Client: The target is a bacterial cyclic nucleotide-binding domain-containing protein, with this sequence: MIPIDELKKYEILAELDPAELKFLSAMAEATQAREGEVLIQAGLPARTLYILQEGDLMVAFPDGRAITLHKPGGVVGWSALVSPAGYTASVTCLTDCTFVTFSGSELLRLVQRNVAMGTKIMRNISKVLSRRLPFLQEEDRQRLRKGR

The starting binder is this nanobody: QVQLVESGGGSVQAGGSLRLSCAASGQISSNYIMGWFRQAPGKEREGVAALLVLFNLGYYADSVKGRFTVSLDNAKNTVYLQMNSLKPEDTALYYCAAAKFFDGETVGREDFKYWGQGTQVTVSA

The predicted pose of the binder on its target:
């Protein structure tokens, strides 16, 4: 169980009311991983969505590129919302890390069954994912590449 | 391997509409991003629109937002680009492309591995 006051800080859960946040608080789990631990391995079944609370992650892609993620609220394991799917990147803890986690299938079912809450969550996901499409805006693509 | 074939290009007067189609030879997987790009003579190829297939979410370059709509017909395995209120500056060769969705990665033009041959759109004043 994750406190509502923490959950409401995450962008994908923005603008949810306290009753909606209570459902998510009951679904959410706290997890920890040690420095050097492989949290996500590319190609394995994608079951868990991770929100970083604290620590630094390395995200490694199959083509050999890697990035770091250290901002609280950063999300890895988006493939857990794609059914059936495998993870498309590997994630290793660069420090000891703590996370808020969701079952991807449970979160997807909630989005599909509860129209009011699901619409808010999908809008938030759309906003977060729009930042991953810099090819539509040349200026944003240049900033994202330089800021890695 | 997916093959993409665009159609629906042509000539139209400013203010007109066209619908481009992108037929795929293989099934479009839910973990794909389907993109539309365009290239005018002497200019670099630019992104115009994208569809994140799993979530059925459309995204648009500022220059076309409100005028263009991207969509998918799963039964026909075809992505559409509806282009309304066309302007002469929309004149270009339009390409359909596909990329896989990656956890934690931004998607740039270089991530699109599958491309069609293009369809010409010409908008006269």
């Amino acid at each position: 169980m994750i406190p509502i006051d923490e959950l409401k800080k995450y962008e994908i859960l923005a603008e949810l009311d306290p009753a909606e946040l209570k459902f998510l608080s009951a679904m959410a789990e706290a997890t920890q991983a040690r420095e050097g631990e492989v949290l996500i391995q590319a190609g394995l079944p994608a079951r868990t969505l991770y929100i970083l609370q604290e620590g630094d992650l390395m995200v490694a892609f199959p083509d050999g590129r890697a990035i770091t993620l250290h901002k609280p609220g950063g999300v890895v394991g988006w493939s857990a919302l794609v059914s059936p799917a495998g993870y498309t990147a590997s994630v290793t803890c660069l420090t000891d890390c703590t996370f808020v986690t969701f079952s991807g299938s449970e979160l997807l079912r909630l989005v599909q069954r509860n129209v009011a809450m699901g619409t808010k969550i999908m809008r938030n996901i759309s906003k977060v994912l729009s930042r991953r499409l810099p090819f539509l805006q040349e200026e944003d693509r240049q900033r994202l590449r330089k800021g890695r | 391997q997916v093959q993409l074939v665009e159609s629906g290009g042509g000539s139209v007067q400013a203010g007109g509409s066209l619908r481009l189609s992108c037929a795929a030879s293989g099934q479009i997987s839910s973990n794909y991003i389907m993109g539309w790009f365009r290239q005018a003579p002497g200019k670099e190829r630019e992104g115009v629109a994208a569809l994140l297939v799993l979530f059925n979410l459309g995204y648009y370059a500022d220059s076309v937002k409100g005028r263009f709509t991207v969509s998918l017909d799963n039964a026909k395995n075809t992505v559409y680009l509806q282009m309304n209120s066309l302007k002469p500056e929309d004149t270009a060769l339009y390409y359909c492309a596909a990329a896989k969705f990656f956890d934690g990665e931004t998607v740039g033009r270089e991530d699109f591995k599958y491309w069609g041959q293009g369809t010409q759109v010409t908008v006269s004043a």

What does the site look like?

Consultant: On the target, helices supply W78, L81, M122, S126, L129, R132 and F135, strands supply F61 and R65, and loops add V82, T88 and L133. It is largely hydrophobic, with polar and charged groups mixed in. Both chains are numbered sequentially, without an antibody scheme. Every structure and binding effect here is computed, not measured.

Client: With the starting nanobody as the baseline, what does D103Y in CDR3 do?

Consultant: Predicted affinity is about unchanged. The binder's aspartate hydrogen-bonds to target W78, S79 and T88, whereas tyrosine only grazes F61, W78 and T88. The contacts don't explain why that loss costs so little. We keep D103.

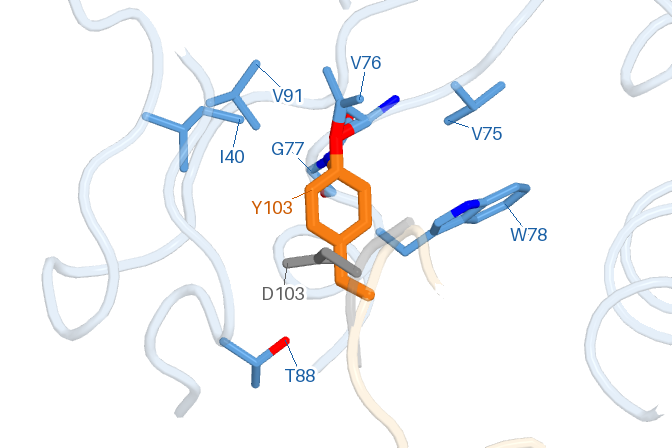
D103Y near target G77, W78 and T88, with the old side chain gray, the new one orange and target residues blue. Each close-up shows one of several predicted models, with close polar atoms joined by dashes; a bond that most other predictions lack is treated as absent in the text.

Client: How about L57T in CDR2 with F112V in CDR3?

Consultant: That candidate is expected to hurt. Binder L57 rests against target S126, and binder F112 against target F135. Threonine hardly reaches its partner and valine has no lasting contact. Both replacements are probably too short, though their effects can't be separated.

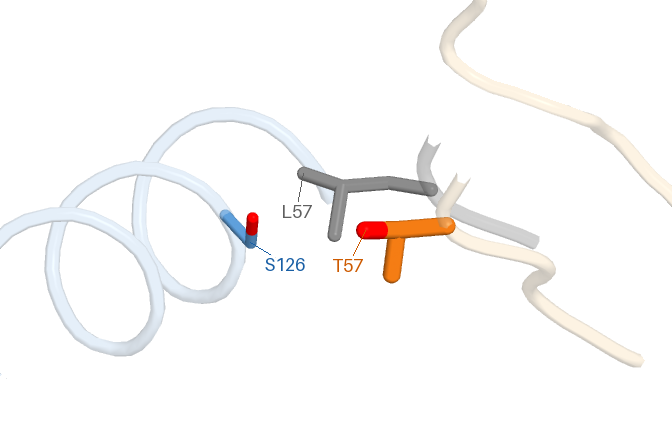
L57T beside target S126.

Client: And G104K with F112E, both in CDR3?

Consultant: Predicted affinity falls sharply. Binder G104 lies lightly against target F61, I67, W78 and R132, where a lysine may not fit, and glutamate replaces the ring that meets target F135. The candidate has no reliable docked structure, so these explanations are inferences.

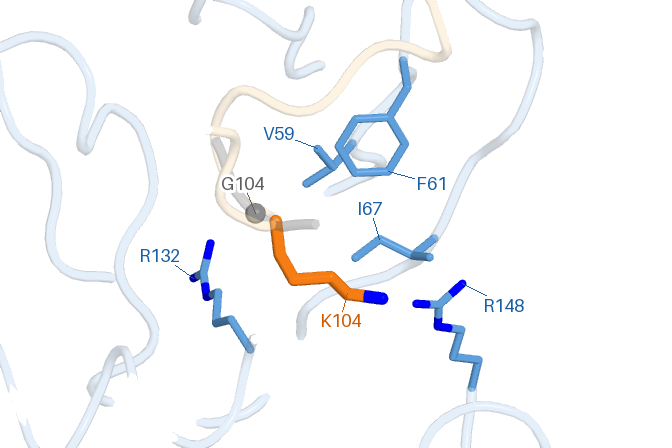
G104K laid onto the baseline pose, near target F61, I67 and R132.

Client: What if G104K comes with F112R?

Consultant: This too is computed to be strongly unfavorable, and its placement is again uncertain. Either charge at binder position 112 removes an aromatic partner for target F135, but the shared lysine could also account for both results.

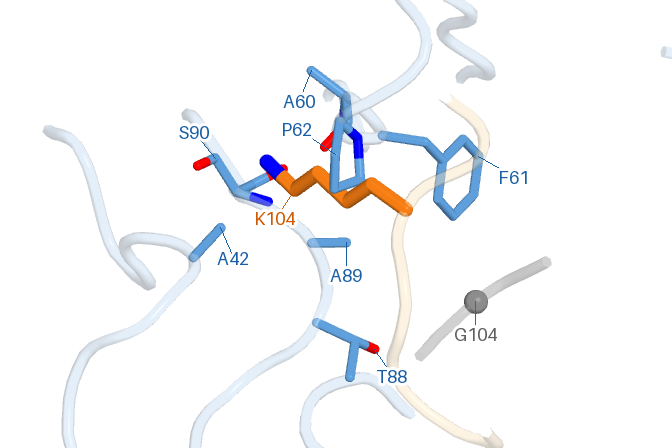
G104K laid onto the baseline pose, near target F61, P62 and T88.

Client: What about E110R in CDR3?

Consultant: The modelled interaction stays about as strong. The binder's glutamate has no persistent target contact, and arginine brings a like charge near target R65 with no evident penalty. The position seems peripheral, and the baseline stays.

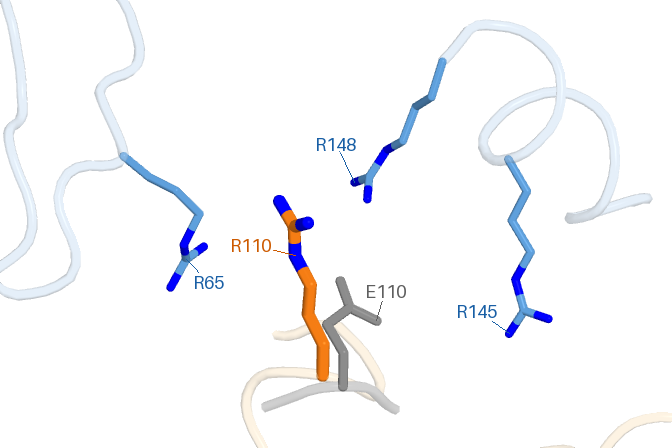
E110R with target R65, R145 and R148.

Client: And L54I in CDR2?

Consultant: It is predicted to be neutral. Leucine and isoleucine both sit against target V82, so this hydrophobic contact appears to tolerate either branching pattern. We keep L54.

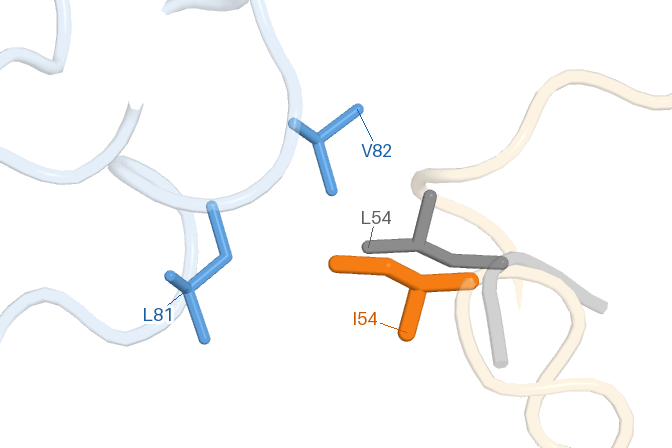
L54I beside target L81 and V82.

Client: How does G104R with E110L fare?

Consultant: The pair is predicted to impair binding, and the model cannot place it with confidence. Since binder position 110 has already accepted a charge reversal, I suspect the long arginine replacing glycine close to the target surface. Neither change is tested alone, however.

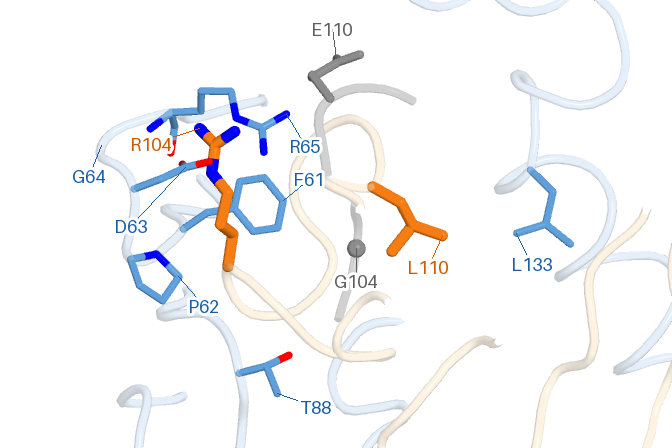
G104R and E110L laid onto the baseline pose, near target F61, D63 and R65.

Client: What happens with I33R in CDR1 and T106D in CDR3?

Consultant: The modelled interaction gets much weaker. In the baseline, binder I33 brushes target L133, and binder T106 leans on target R132 and P134. Charges may be costly beside that partly nonpolar surface, but with no dependable pose I can't say which matters more.

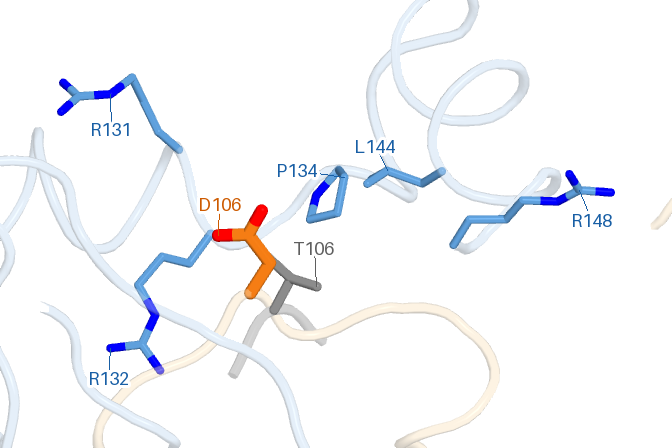
T106D near target R131, R132 and P134.

Client: And L52R in CDR2 with F112G?

Consultant: They are expected to hurt a great deal. Binder L52 covers target L129, a poor neighbor for arginine's charge, and glycine leaves no side chain to meet target F135. Disrupting both hydrophobic contacts is a plausible cause, though the resulting complex is uncertain.

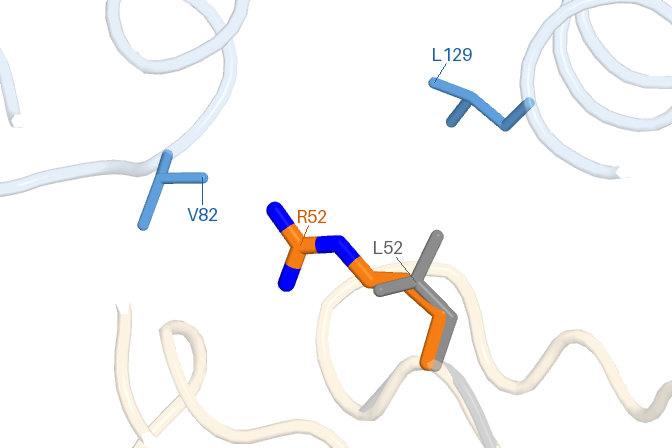
L52R laid onto the baseline pose, near target V82 and L129.

Client: What does F102Y in CDR3 do?

Consultant: Predicted affinity rises. Phenylalanine contacts target F61, and tyrosine keeps that contact while reaching P62 and T88 too. Elsewhere, binder F55 gains target W78, binder F101 loses W78 and L129, and binder D103 loses its bond to the target S79 backbone. The hydroxyl probably suits this more polar edge, although no new hydrogen bond appears. F102Y enters the baseline.

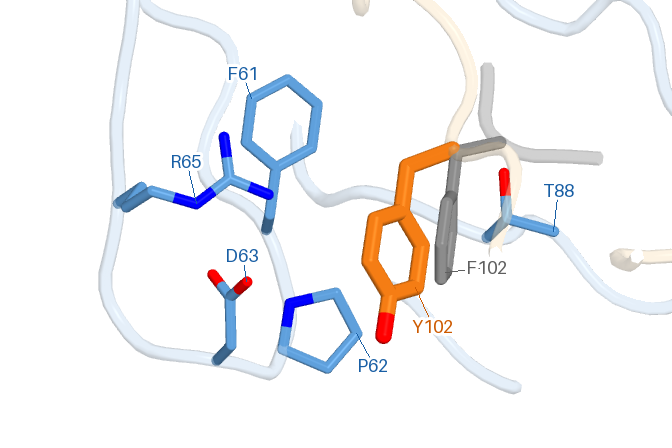
F102Y with target F61, P62 and T88.

Client: How about L54I together with Y59S, also in CDR2?

Consultant: Predicted affinity drops steeply. Binder Y59 hydrogen-bonds to the backbone of target S126 and lies across S126, S130 and L133, while serine only skims that surface. Isoleucine retains target V82 and adds S79. Because L54I alone is neutral on the earlier baseline, losing the tyrosine is the likely cause.

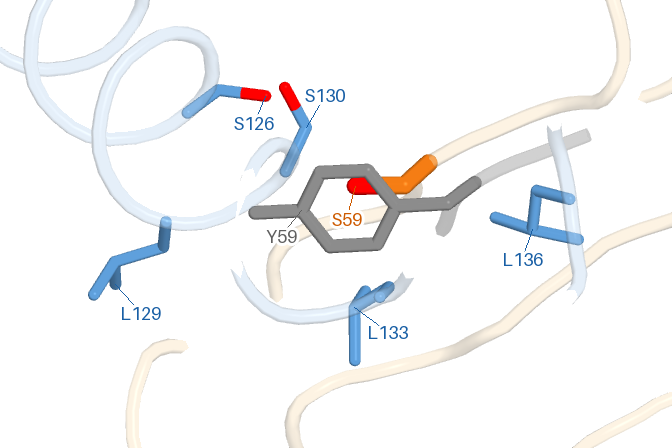
Y59S near target S126, S130 and L133.

Client: And L52W?

Consultant: It is computed to be unfavorable. Tryptophan keeps leucine's contact with target L129 and extends to R132, while binder S30 picks up target V82. Those added contacts don't explain the decline; perhaps the large ring fits awkwardly in a space suited to leucine.

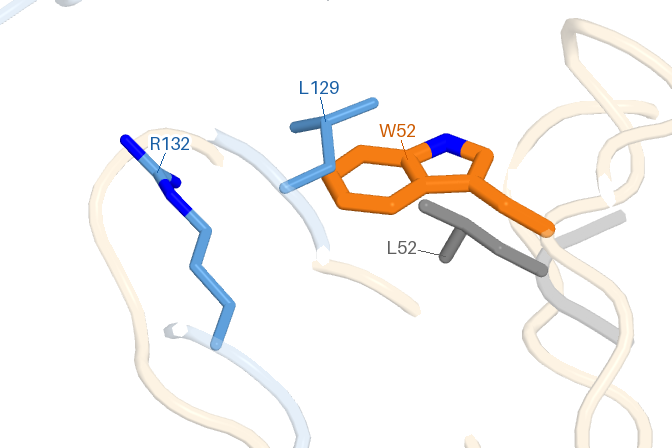
L52W beside target L129 and R132.

Client: What about Y102F with V107I in CDR3?

Consultant: The modelled interaction gets weaker. Phenylalanine gives up the tyrosine's packing against target F61, P62 and T88. Isoleucine preserves valine's backbone hydrogen bond to target R132 and its contact with F135, and adds L133. Undoing F102Y probably explains the loss, leaving the effect of V107I unclear.

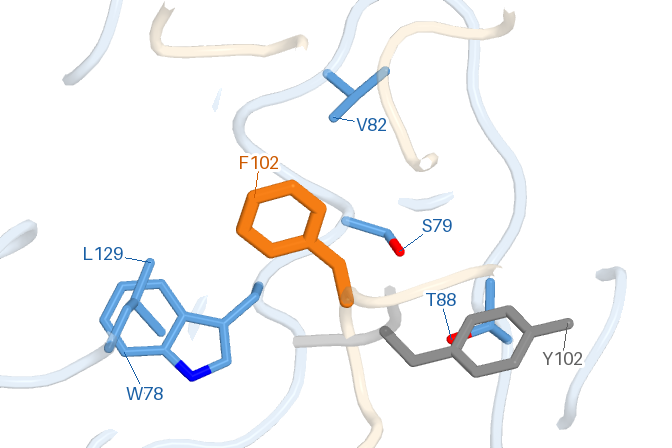
Y102F near target W78 and T88, with the baseline binder laid onto the candidate's pose.

Client: How does S30R in CDR1 with E105G in CDR3 fare?

Consultant: This candidate is predicted to improve binding. Arginine reaches target V82, where serine has no regular partner. Glycine gives up the glutamate's contact with target F61 and salt bridge to R65, but its backbone hydrogen-bonds to target R132. Binder D103 also gains hydrogen bonds to target S79 and T88, so a more flexible loop may settle better. Neither change can take sole credit, and both join the baseline.

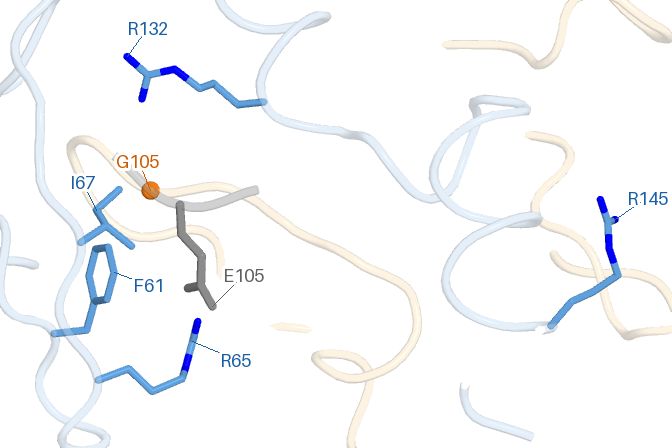
E105G with target F61, R65 and R132.

Client: And R30Y with F55L in CDR2?

Consultant: Together they are expected to help. Tyrosine trades arginine's contact with target V82 for packing on A85 and a hydrogen bond to the G86 backbone. Leucine keeps target L81 and M122 but releases L129 and W78, and binder L54 picks up W78. Binder D111 loses its salt bridge to target R65. The new anchor, the repacking or both may be responsible, and both changes carry forward.

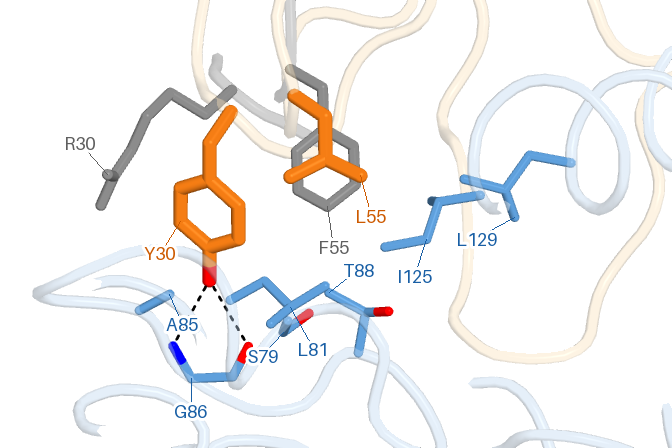
F55L and R30Y near target L81, A85, G86 and L129.

Client: What does V107Q do?

Consultant: It is predicted to impair binding severely. The binder's valine nestles against target L133 and F135, with its backbone bonded to that of R132. Glutamine loses all this and only brushes target I67 and T68. The pose shifts, and binder F37, L57 and F101 lose contacts as well. A polar amide seems ill suited to this hydrophobic anchor.

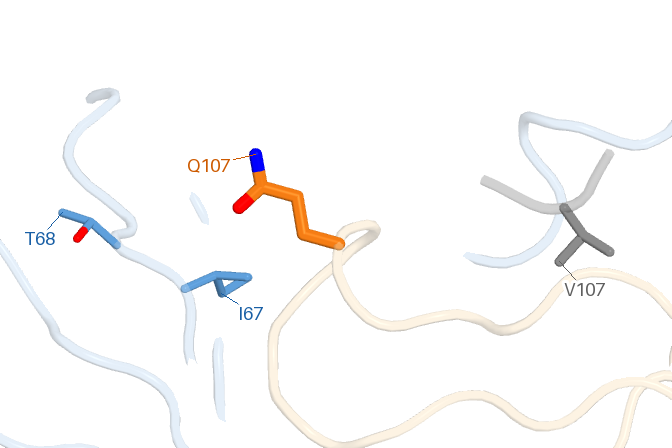
V107Q near target I67 and T68, with the baseline binder laid onto the candidate's pose.

Client: And Y30Q with Y59W?

Consultant: Predicted affinity falls. Glutamine loses the tyrosine's hold on target A85 and G86. Tryptophan keeps the contacts along target S126, L129, S130 and L133 and adds another hydrogen bond to S126, but binder L52 and F101 lose target L129 and R132, respectively. Either the missing Y30 or crowding by the larger ring could be responsible.

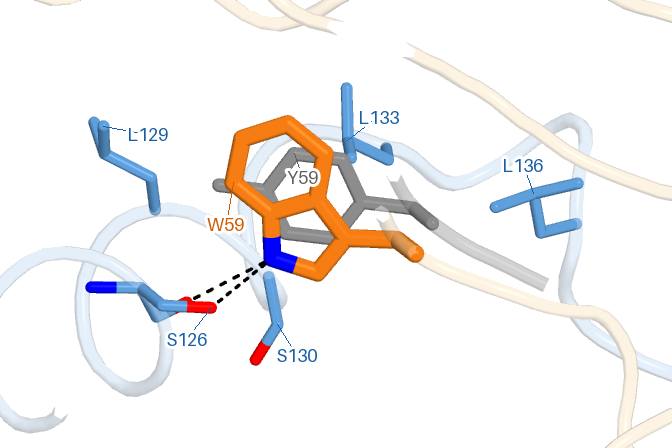
Y59W along target S126, L129, S130 and L133.

Client: Which design comes out best overall?

Consultant: The one carrying S30Y, F55L, F102Y and E105G. It is predicted to bind far better than the start, with a confidently modelled interface. Its sequence is: QVQLVESGGGSVQAGGSLRLSCAASGQISYNYIMGWFRQAPGKEREGVAALLVLLNLGYYADSVKGRFTVSLDNAKNTVYLQMNSLKPEDTALYYCAAAKFYDGGTVGREDFKYWGQGTQVTVSA

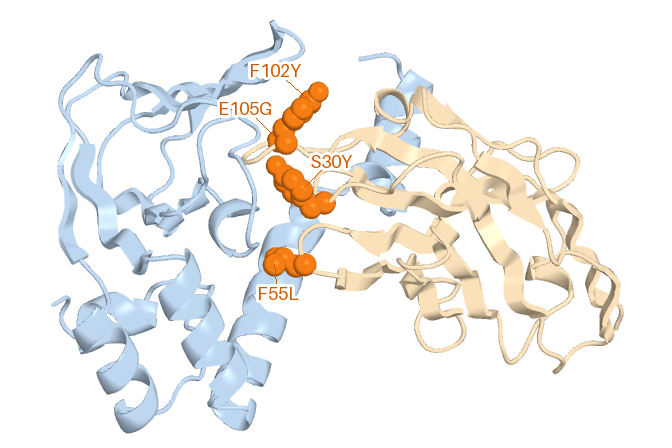
The final complex, with the target pale blue, the binder pale orange and side chains that differ from the start as orange spheres.

Client: So what does this target want from a binder?

Consultant: The predictions favor hydrophobic cover for target L133 and F135, centered on binder V107 and supported by I33, F37, A50 and F112. In CDR2, they favor leucine-sized side chains at 52, 54, 55 and 57, facing target L129, V82, L81 and S126, and a tyrosine at 59 lying along the helix.

At the edges, the best design uses tyrosines, with binder Y102 against target F61, P62 and T88, and Y30 against target A85 and G86. Its CDR3 keeps glycines at 104 and 105, with backbone hydrogen bonds from 105 and 107 to target R132. Binder positions 103 and 110 tolerate the changes tried, and salt bridges to target R65 appear dispensable.

The predictions argue against glutamine at binder position 107, tryptophan at 52 and, very likely, serine at 59. With less certainty, because those changes come in pairs, they also discourage long basic side chains at 104, charges at 33, 52 or 106, and losing the aromatic ring at 112.